# Substitutions in an antibody Fv against an AsnC-type HTH protein

The binder covered a surface of helix, strand and loop on an HTH AsnC-type domain-containing protein from Bacteroidota. Hydrophobic side chains lay there alongside charged residues and exposed backbone.

Target sequence: MDDFDKKILDFLQKNAKLTAKEMSSKLALSQTPIYERIKKLEKMGVIKDYVALLDGEVINKGFIVFMNITIKEQNHTSRKKIIDSLSKIKEISELYNTSGSYDFLAKVRFANVKEYREFLVNQITVLDNISDIDSQIVLEEIKYSTCIQL

Starting Fv: VH: QVQLQESGPGLVKPSETLSLTCTVSGGSISSSGSIWGWIRQPPGKGLEWIGSISSRGRTKYNPSLKSRVTISVDTSKNQFSLKMNSMTAADTAVYYCARRDPRIFVGGRSLLSDPFDYWGQGTLVTVSS VL: QSALTQPPSVSGAPGQRVAISCTGSSAKGEELHFIHWYQQLPRTAPKLLIYGDSNRLSGVPDRFSGSQSGTSASLVITGLQPEDEADYFCQSYDLVQNAIVFGTGTKVTVL

The two are predicted to dock like this:
């Protein structure tokens, strides 16, 4: 991956609707090499997906919680079962197996604390093998970016 | 099975620091998912949660007490401790240590609010000159 | 600084029914999550009776029952016995303050 590839990826990470023509003027490359580089990056899997980013506040999903989750049983079978169960929950937009004091970190979005409470009651407390949940309520989203620094 | 025993001074002078220890026997303080708490009760009054510590050392504190409270665990002694600075007469109370064991409860309805399934006998701490 | 309000006292004759309410002070109901109930006999530590609104612990008589609706919860004792004379506390959790909250306590007197 050369410097032109990195510049193209940086443009696309900030605005995926940029055309090859628009990037051509910024990069001093013609459109055909830019198009071919993008297709190669897609085929290699460097560009994984194109998605819209939504403003959670505007759509009444501004209440963000990071859930720290501890499980009871640490054996491979029990861990695989709880990972599968958590992965299927649509309200969990990010799920990580973490080191340290907890086993998993999950991110969820709701309109308010009441909706978060209902989610916990209806979807989380029904799961086997969870021993503790610690909720970190986000007071202000200061920065959120999907950009990877190249 | 599990036994909890509070130990520490019964009398503390104003402005001094309270140190209490809870000794756990018949079980491990490192048991996965267990929560270990300190609760106090002024004479003739209600219960006040002071704070909790998880089996992995993560603490939570009552916001009204947080600035002067420290809870810690010593796994080698199977003990957890309460330190409370700047004691006043208003801190006179019976101090309990307690356990939340997730294996006691059916389903997940103990996950958020940490019911304490076992309590020590309590120790009276009087703050007086 | 959530408060769970309980009546200071209730009374009943042996065999009667008594109910103890537990009510949150917040209009949004943010402090009531999975209400737990404790019995405290004179000069003893609290004993957990009911967790998660309605689940009796092993060894708790079925004359004790719990329920929850919105910002209010209730502990009901049917067939009241002399040994039920005690203080009863509810407990919840304030998700915003990240704090365990106890109710103000109710003394049950058996007449």

All structures and binding effects described here were computed, not measured. Binder residues are marked HC (heavy chain) or LC (light chain) and numbered sequentially along each chain; unmarked residues belong to the target. Each mutant was compared with the template, the best design up to that point.

## 1. CDR-L1 and CDR-L3

LC H33F + V96I improved predicted binding and became the template. LC His33 had rested against Arg117, whereas phenylalanine also reached Tyr116 and Leu120, plausibly a better match for this largely hydrophobic helix face. LC residue 96 switched from Val113 to Leu139, and HC Arg100 gained a salt bridge to Asp132.

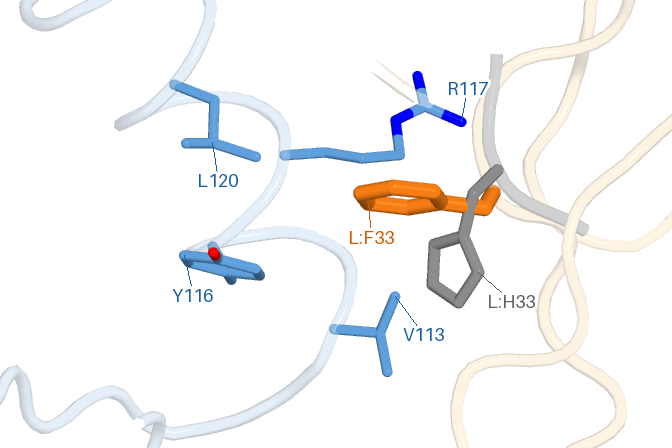
LC H33F beside Val113, Tyr116, Arg117 and Leu120, with the old side chain gray, the new one orange and target residues blue. The close-ups each come from a single predicted structure, whose polar contacts are dashed; the discussion ignores those that don't recur across predictions.

## 2. CDR-H2, CDR-H3 and CDR-L2

HC R56P + G108K + L112I + LC D53G was a poorer predicted binder. The pose moved, and salt bridges from HC Arg56 to Asp103 and LC Asp53 to Arg117 disappeared. Losing these charge pairs may have outweighed new packing by HC Lys108 on Asp128 and HC Ile112 on Ile133.

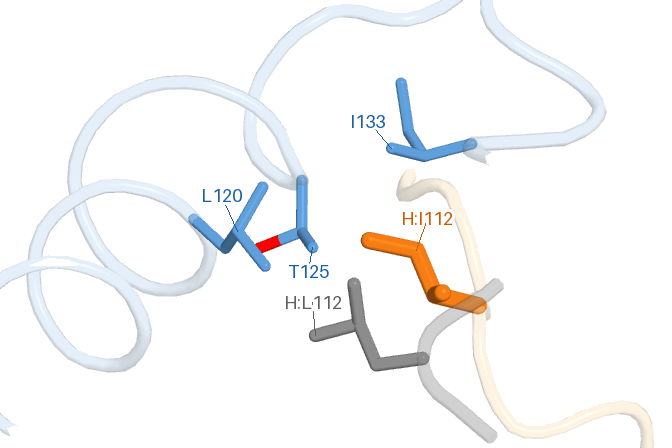
HC L112I with Leu120, Thr125 and Ile133.

## 3. CDR-H1 and CDR-L1

With HC S30T + LC F33H, the modelled interaction got weaker. HC residue 30 made no lasting contact in either form. The restored histidine touched Arg117 and Val121 but abandoned Tyr116 and Leu120, making the loss of phenylalanine the likelier cause.

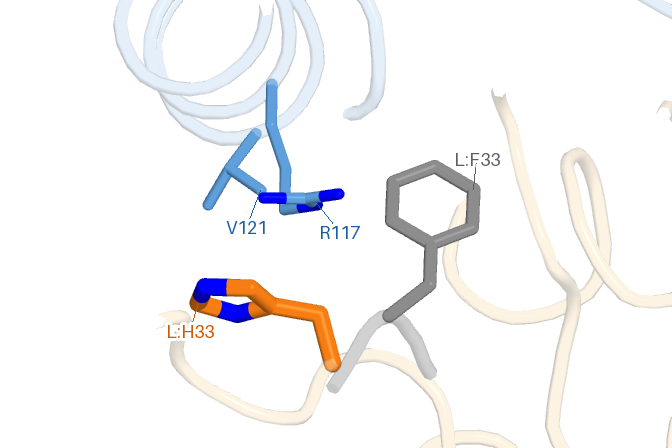
LC F33H with Arg117 and Val121.

## 4. CDR-L1 and CDR-L3

The calculation favored LC I35V + N98Q, which was carried forward. LC Asn98 had only grazed Ser135; glutamine, longer by a methylene, hydrogen-bonded to its backbone. LC residue 35 stayed off the target, though an indirect contribution remained possible, since the backbone of nearby LC Leu32 gained a hydrogen bond to Arg117.

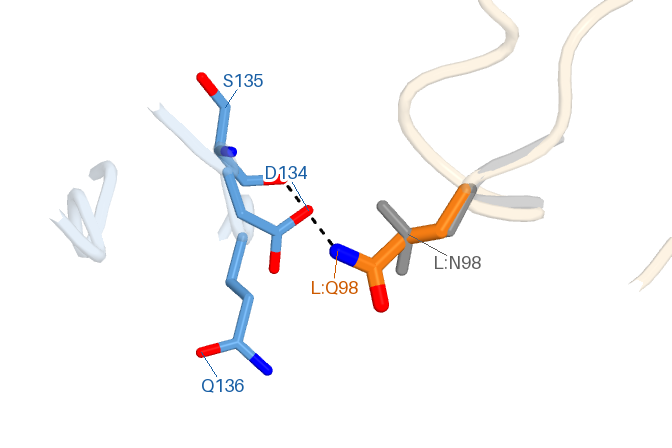
LC N98Q with Asp134, Ser135 and Gln136.

## 5. CDR-L3

LC Y93L + L95E greatly reduced predicted binding, and no reliable pose emerged. LC Tyr93 had merely brushed Asp134, but LC Leu95 had nestled against Val113 and Ile137. Placing a carboxylate among those hydrophobic groups was probably costly.

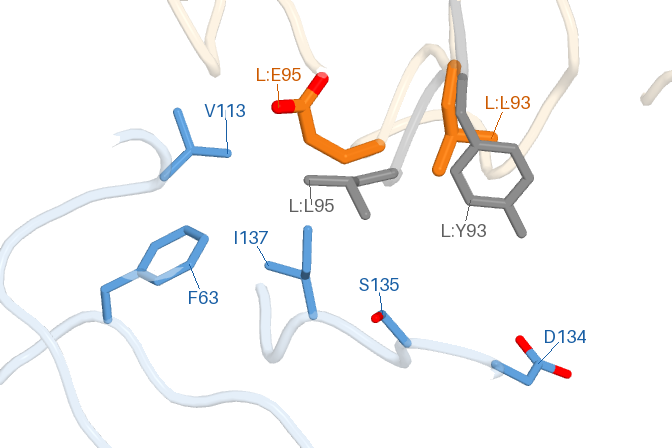
LC L95E + Y93L with Phe63, Val113, Asp134, Ser135 and Ile137.

## 6. CDR-L1 and CDR-L3

LC E31W + L32W + F33E + L95Y was expected to be a far weaker binder. The original residues had all engaged the helix from Val113 to Leu120. Added bulk and a charge in place of LC Phe33 may have spoiled that fit, but the pose was too uncertain to tell.

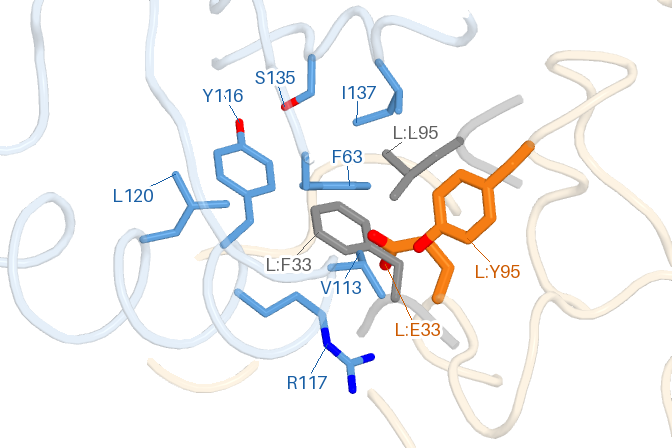
LC L95Y + F33E with Val113, Tyr116, Arg117, Leu120 and Ile137.

## 7. CDR-L1 and CDR-L3

LC E31Y + Y93R was disfavored by the calculation. LC Tyr31 lay against Asn112, Val113 and Lys114 but lacked glutamate's hydrogen bond to the Val113 backbone, and the LC Leu32 bond to Arg117 also went. Broader packing apparently did not compensate. LC Arg93, despite its positive charge, only skimmed Asp134.

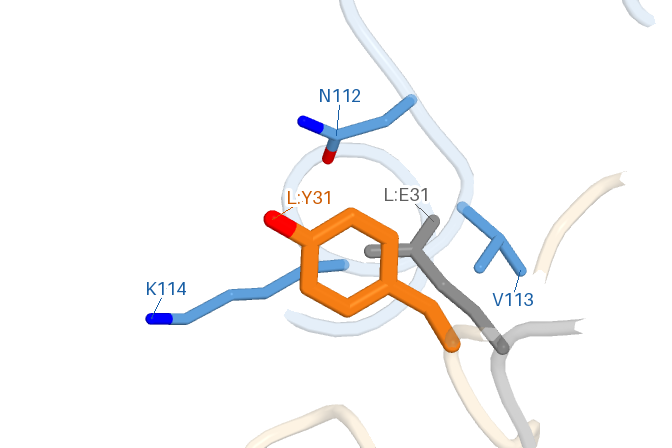
LC E31Y with Asn112, Val113 and Lys114.

## 8. CDR-H1, CDR-L1 and CDR-L3

Predicted binding fell sharply with HC I35Y + LC F33H + I96V + Q98S, which could not be placed with confidence. It removed LC Phe33 from the helix and shortened LC Gln98, the partner of Ser135. It also enlarged HC Ile35 beside Asp132 and trimmed LC Ile96 near Leu139, so no single cause could be isolated.

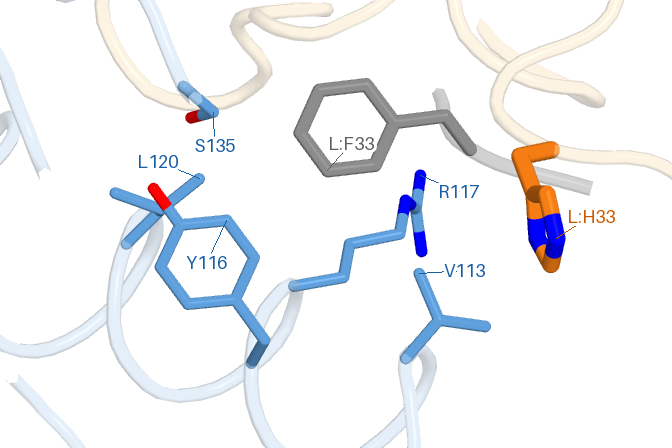
LC F33H with Val113, Tyr116, Arg117 and Leu120.

## 9. CDR-H3

HC P102G + F105Y + P115Q + D117T was a better predicted binder and became the template. Only HC Gly102 approached the target, lightly, at Ser131 and Asp132. Yet the unchanged HC Arg103 now hydrogen-bonded to the backbone of Thr125, Leu127 and Ile130. Replacing the rigid prolines may have let the loop bring this arginine to the backbone carbonyls, although no substitution was tested alone.

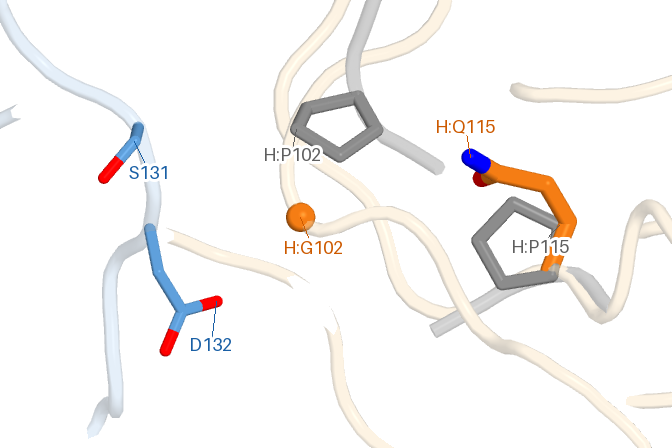
HC P102G + P115Q with Ser131 and Asp132.

## 10. CDR-H1 and CDR-L3

HC S32K + LC L95N made the modelled interaction much weaker. HC Ser32 had hydrogen-bonded to Ser131 and the Ile71 backbone; lysine just leaned on the like-charged Lys72. Polar LC Asn95 kept Ile137 but lost Val113, and LC Gln98 traded Ser135 for the Ile137 backbone. Either substitution could have been damaging.

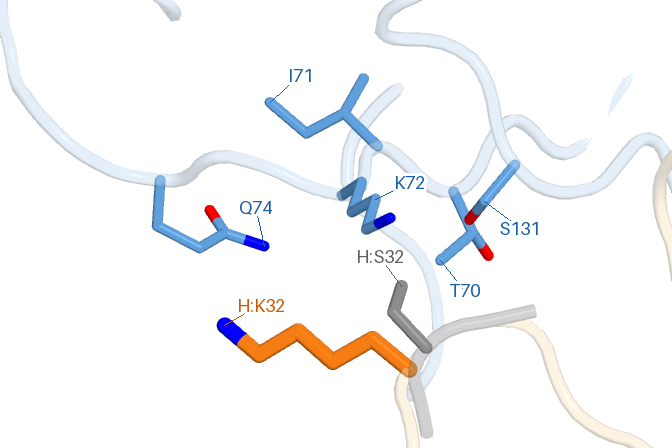
HC S32K with Ile71, Lys72 and Ser131.

## 11. CDR-H3

For HC S110L + L112S, predicted binding was reduced. HC Leu112 had packed against Ile124, Ile130, Ser131 and Asp132, whereas serine retained only Asp132, now with a hydrogen bond. HC Leu110 gained a main-chain bond to Thr125, but HC Arg103 released Thr125 and Leu127. The new bonds seemed a poor trade.

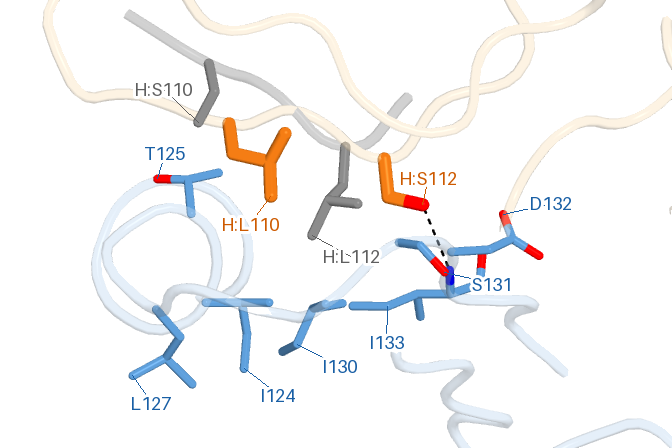
HC L112S + S110L with Ile124, Thr125, Ile130, Ser131 and Asp132.

## 12. CDR-H1 and CDR-H3

HC I35L + R109Q left predicted binding essentially unchanged, and the template was kept. HC residue 35 still grazed Asp132, while HC Gln109 lost arginine's faint contact with Val121. Both positions appeared peripheral, and HC Leu112 slipped off Ile130 without evident cost.

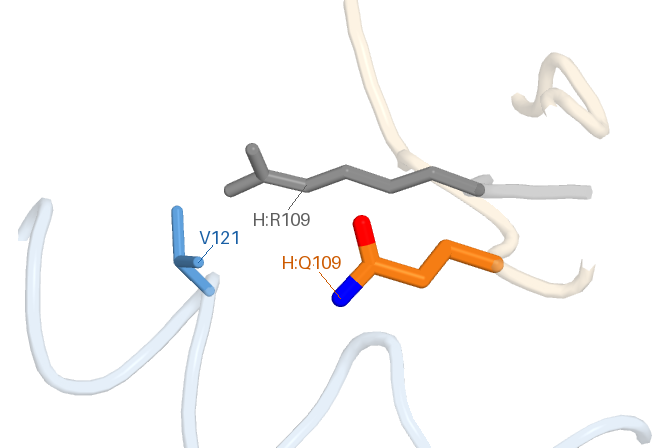
HC R109Q with Val121.

## 13. CDR-H2, CDR-H3 and CDR-L1

HC R58L + R100P + R109I + LC L32K was expected to be a weaker binder. HC Arg58 and HC Arg100 had both formed salt bridges to Asp132, which their uncharged replacements could not, a likely source of the decline. HC Leu58 still touched Tyr102 but lost hydrogen bonds to it and Ser101. HC Ile109 reached Ile130, and LC Lys32 preserved the backbone bond to Arg117.

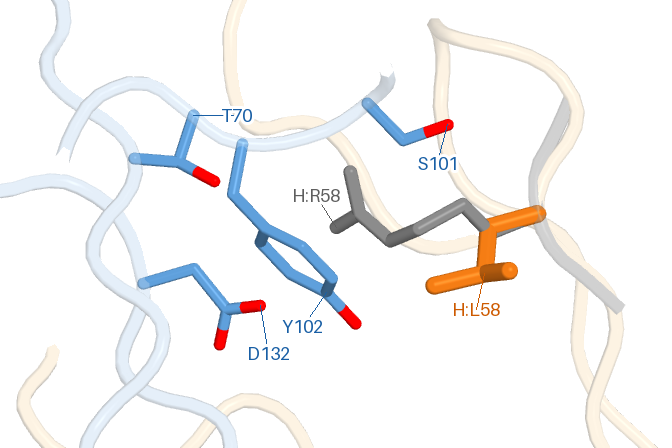
HC R58L with Ser101, Tyr102 and Asp132.

## 14. CDR-H1, CDR-H3 and CDR-L1

The calculation strongly disfavored HC S32I + L111T + LC E31L + F33S. Without a hydroxyl, HC Ile32 lost the bonds to Ile71 and Ser131, and small LC Ser33 gave up Tyr116 and Leu120. These losses probably mattered more than the loosened hold of LC residue 31 on Val113 or the withdrawal of HC residue 111 from Val121 and Thr125.

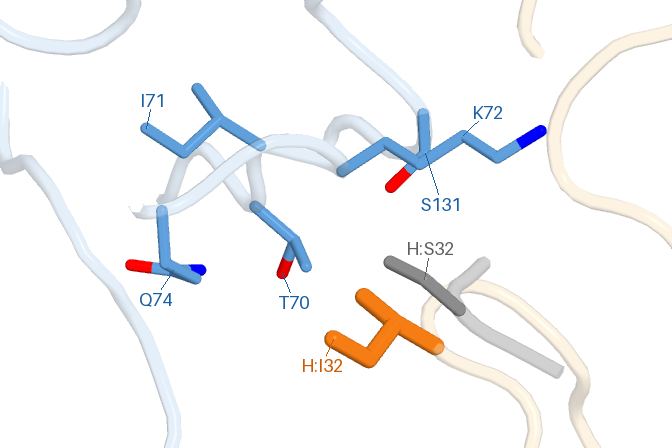
HC S32I with Thr70, Ile71, Lys72, Gln74 and Ser131.

## 15. CDR-H1 and CDR-H3

With HC G33D + S110P, the modelled interaction stayed about the same, so neither substitution was retained. HC Asp33 came near Lys72 without forming a salt bridge. HC Pro110 settled on Thr125 and HC Arg56 bonded to the Ile71 backbone, but these additions brought no clear benefit.

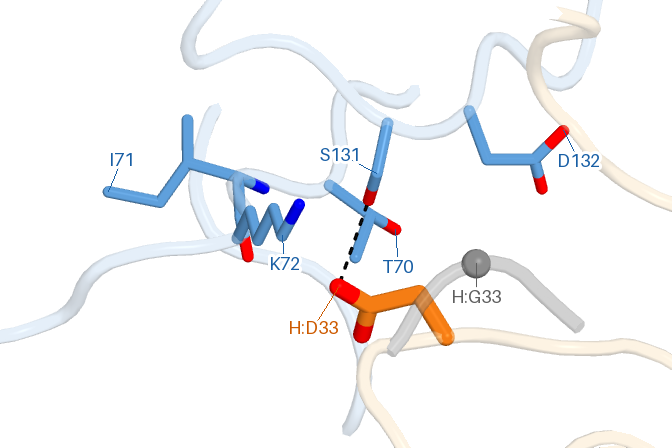
HC G33D with Lys72, Ser131 and Asp132.

## 16. CDR-H1, CDR-H2, CDR-L1 and CDR-L3

HC S32I + R56K + LC L32I + L95P was a much poorer predicted binder. HC Ile32 again lacked serine's hydrogen bonds. HC Lys56 kept the charge yet lost the Asp103 salt bridge and Ser101 hydrogen bond, suggesting that arginine's reach and shape mattered. LC Pro95 lost Val113, while the LC Ile32 backbone still bonded to Arg117.

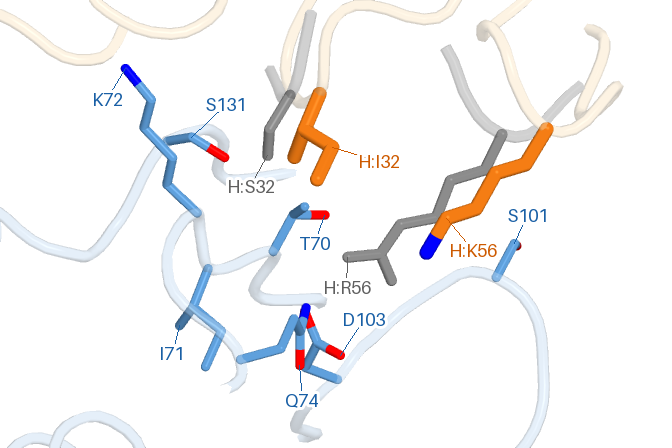
HC R56K + S32I with Ile71, Ser101, Asp103 and Ser131.

## The resulting design

Mutant 9 was the best overall, a far better predicted binder than the start, with a confidently modelled interface. It carried HC P102G + F105Y + P115Q + D117T and LC H33F + I35V + V96I + N98Q.

Final Fv: VH: QVQLQESGPGLVKPSETLSLTCTVSGGSISSSGSIWGWIRQPPGKGLEWIGSISSRGRTKYNPSLKSRVTISVDTSKNQFSLKMNSMTAADTAVYYCARRDGRIYVGGRSLLSDQFTYWGQGTLVTVSS VL: QSALTQPPSVSGAPGQRVAISCTGSSAKGEELFFVHWYQQLPRTAPKLLIYGDSNRLSGVPDRFSGSQSGTSASLVITGLQPEDEADYFCQSYDLIQQAIVFGTGTKVTVL

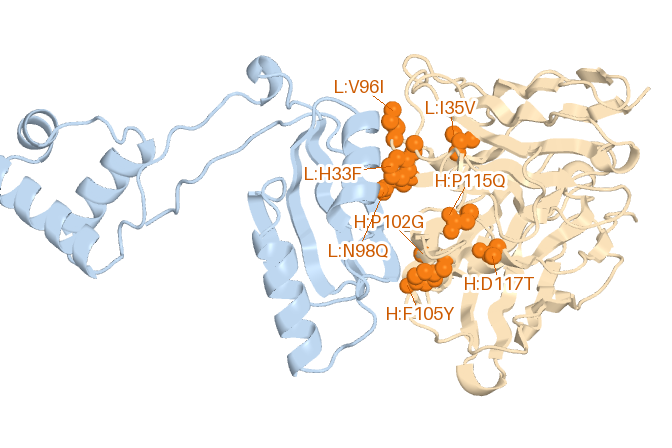
The final complex, with the target pale blue, the binder pale orange and side chains differing from the start as orange spheres.

## What the target wants

Substitutions always came in groups, so preferences at single positions were inferred. On the helix, the predictions favored hydrophobic packing: phenylalanine at LC 33 against Tyr116, Arg117 and Leu120, and leucine at LC 95 against Val113 and Ile137. Nearby, LC Asp53 paired with Arg117, and HC Leu112 covered Ile124 and Ile130.

For the acidic strands, they favored basic partners: HC Arg56 for Asp103, HC Arg58 and HC Arg100 for Asp132, and HC Lys60 for Asp134. Exposed backbone suited hydrogen-bond donors of the appropriate length, namely HC Ser32, HC Arg103 and LC Gln98.

The predictions argued against polar or smaller residues at the hydrophobic contacts, bulky replacements for HC Ser32, and removing the salt-bridging arginines.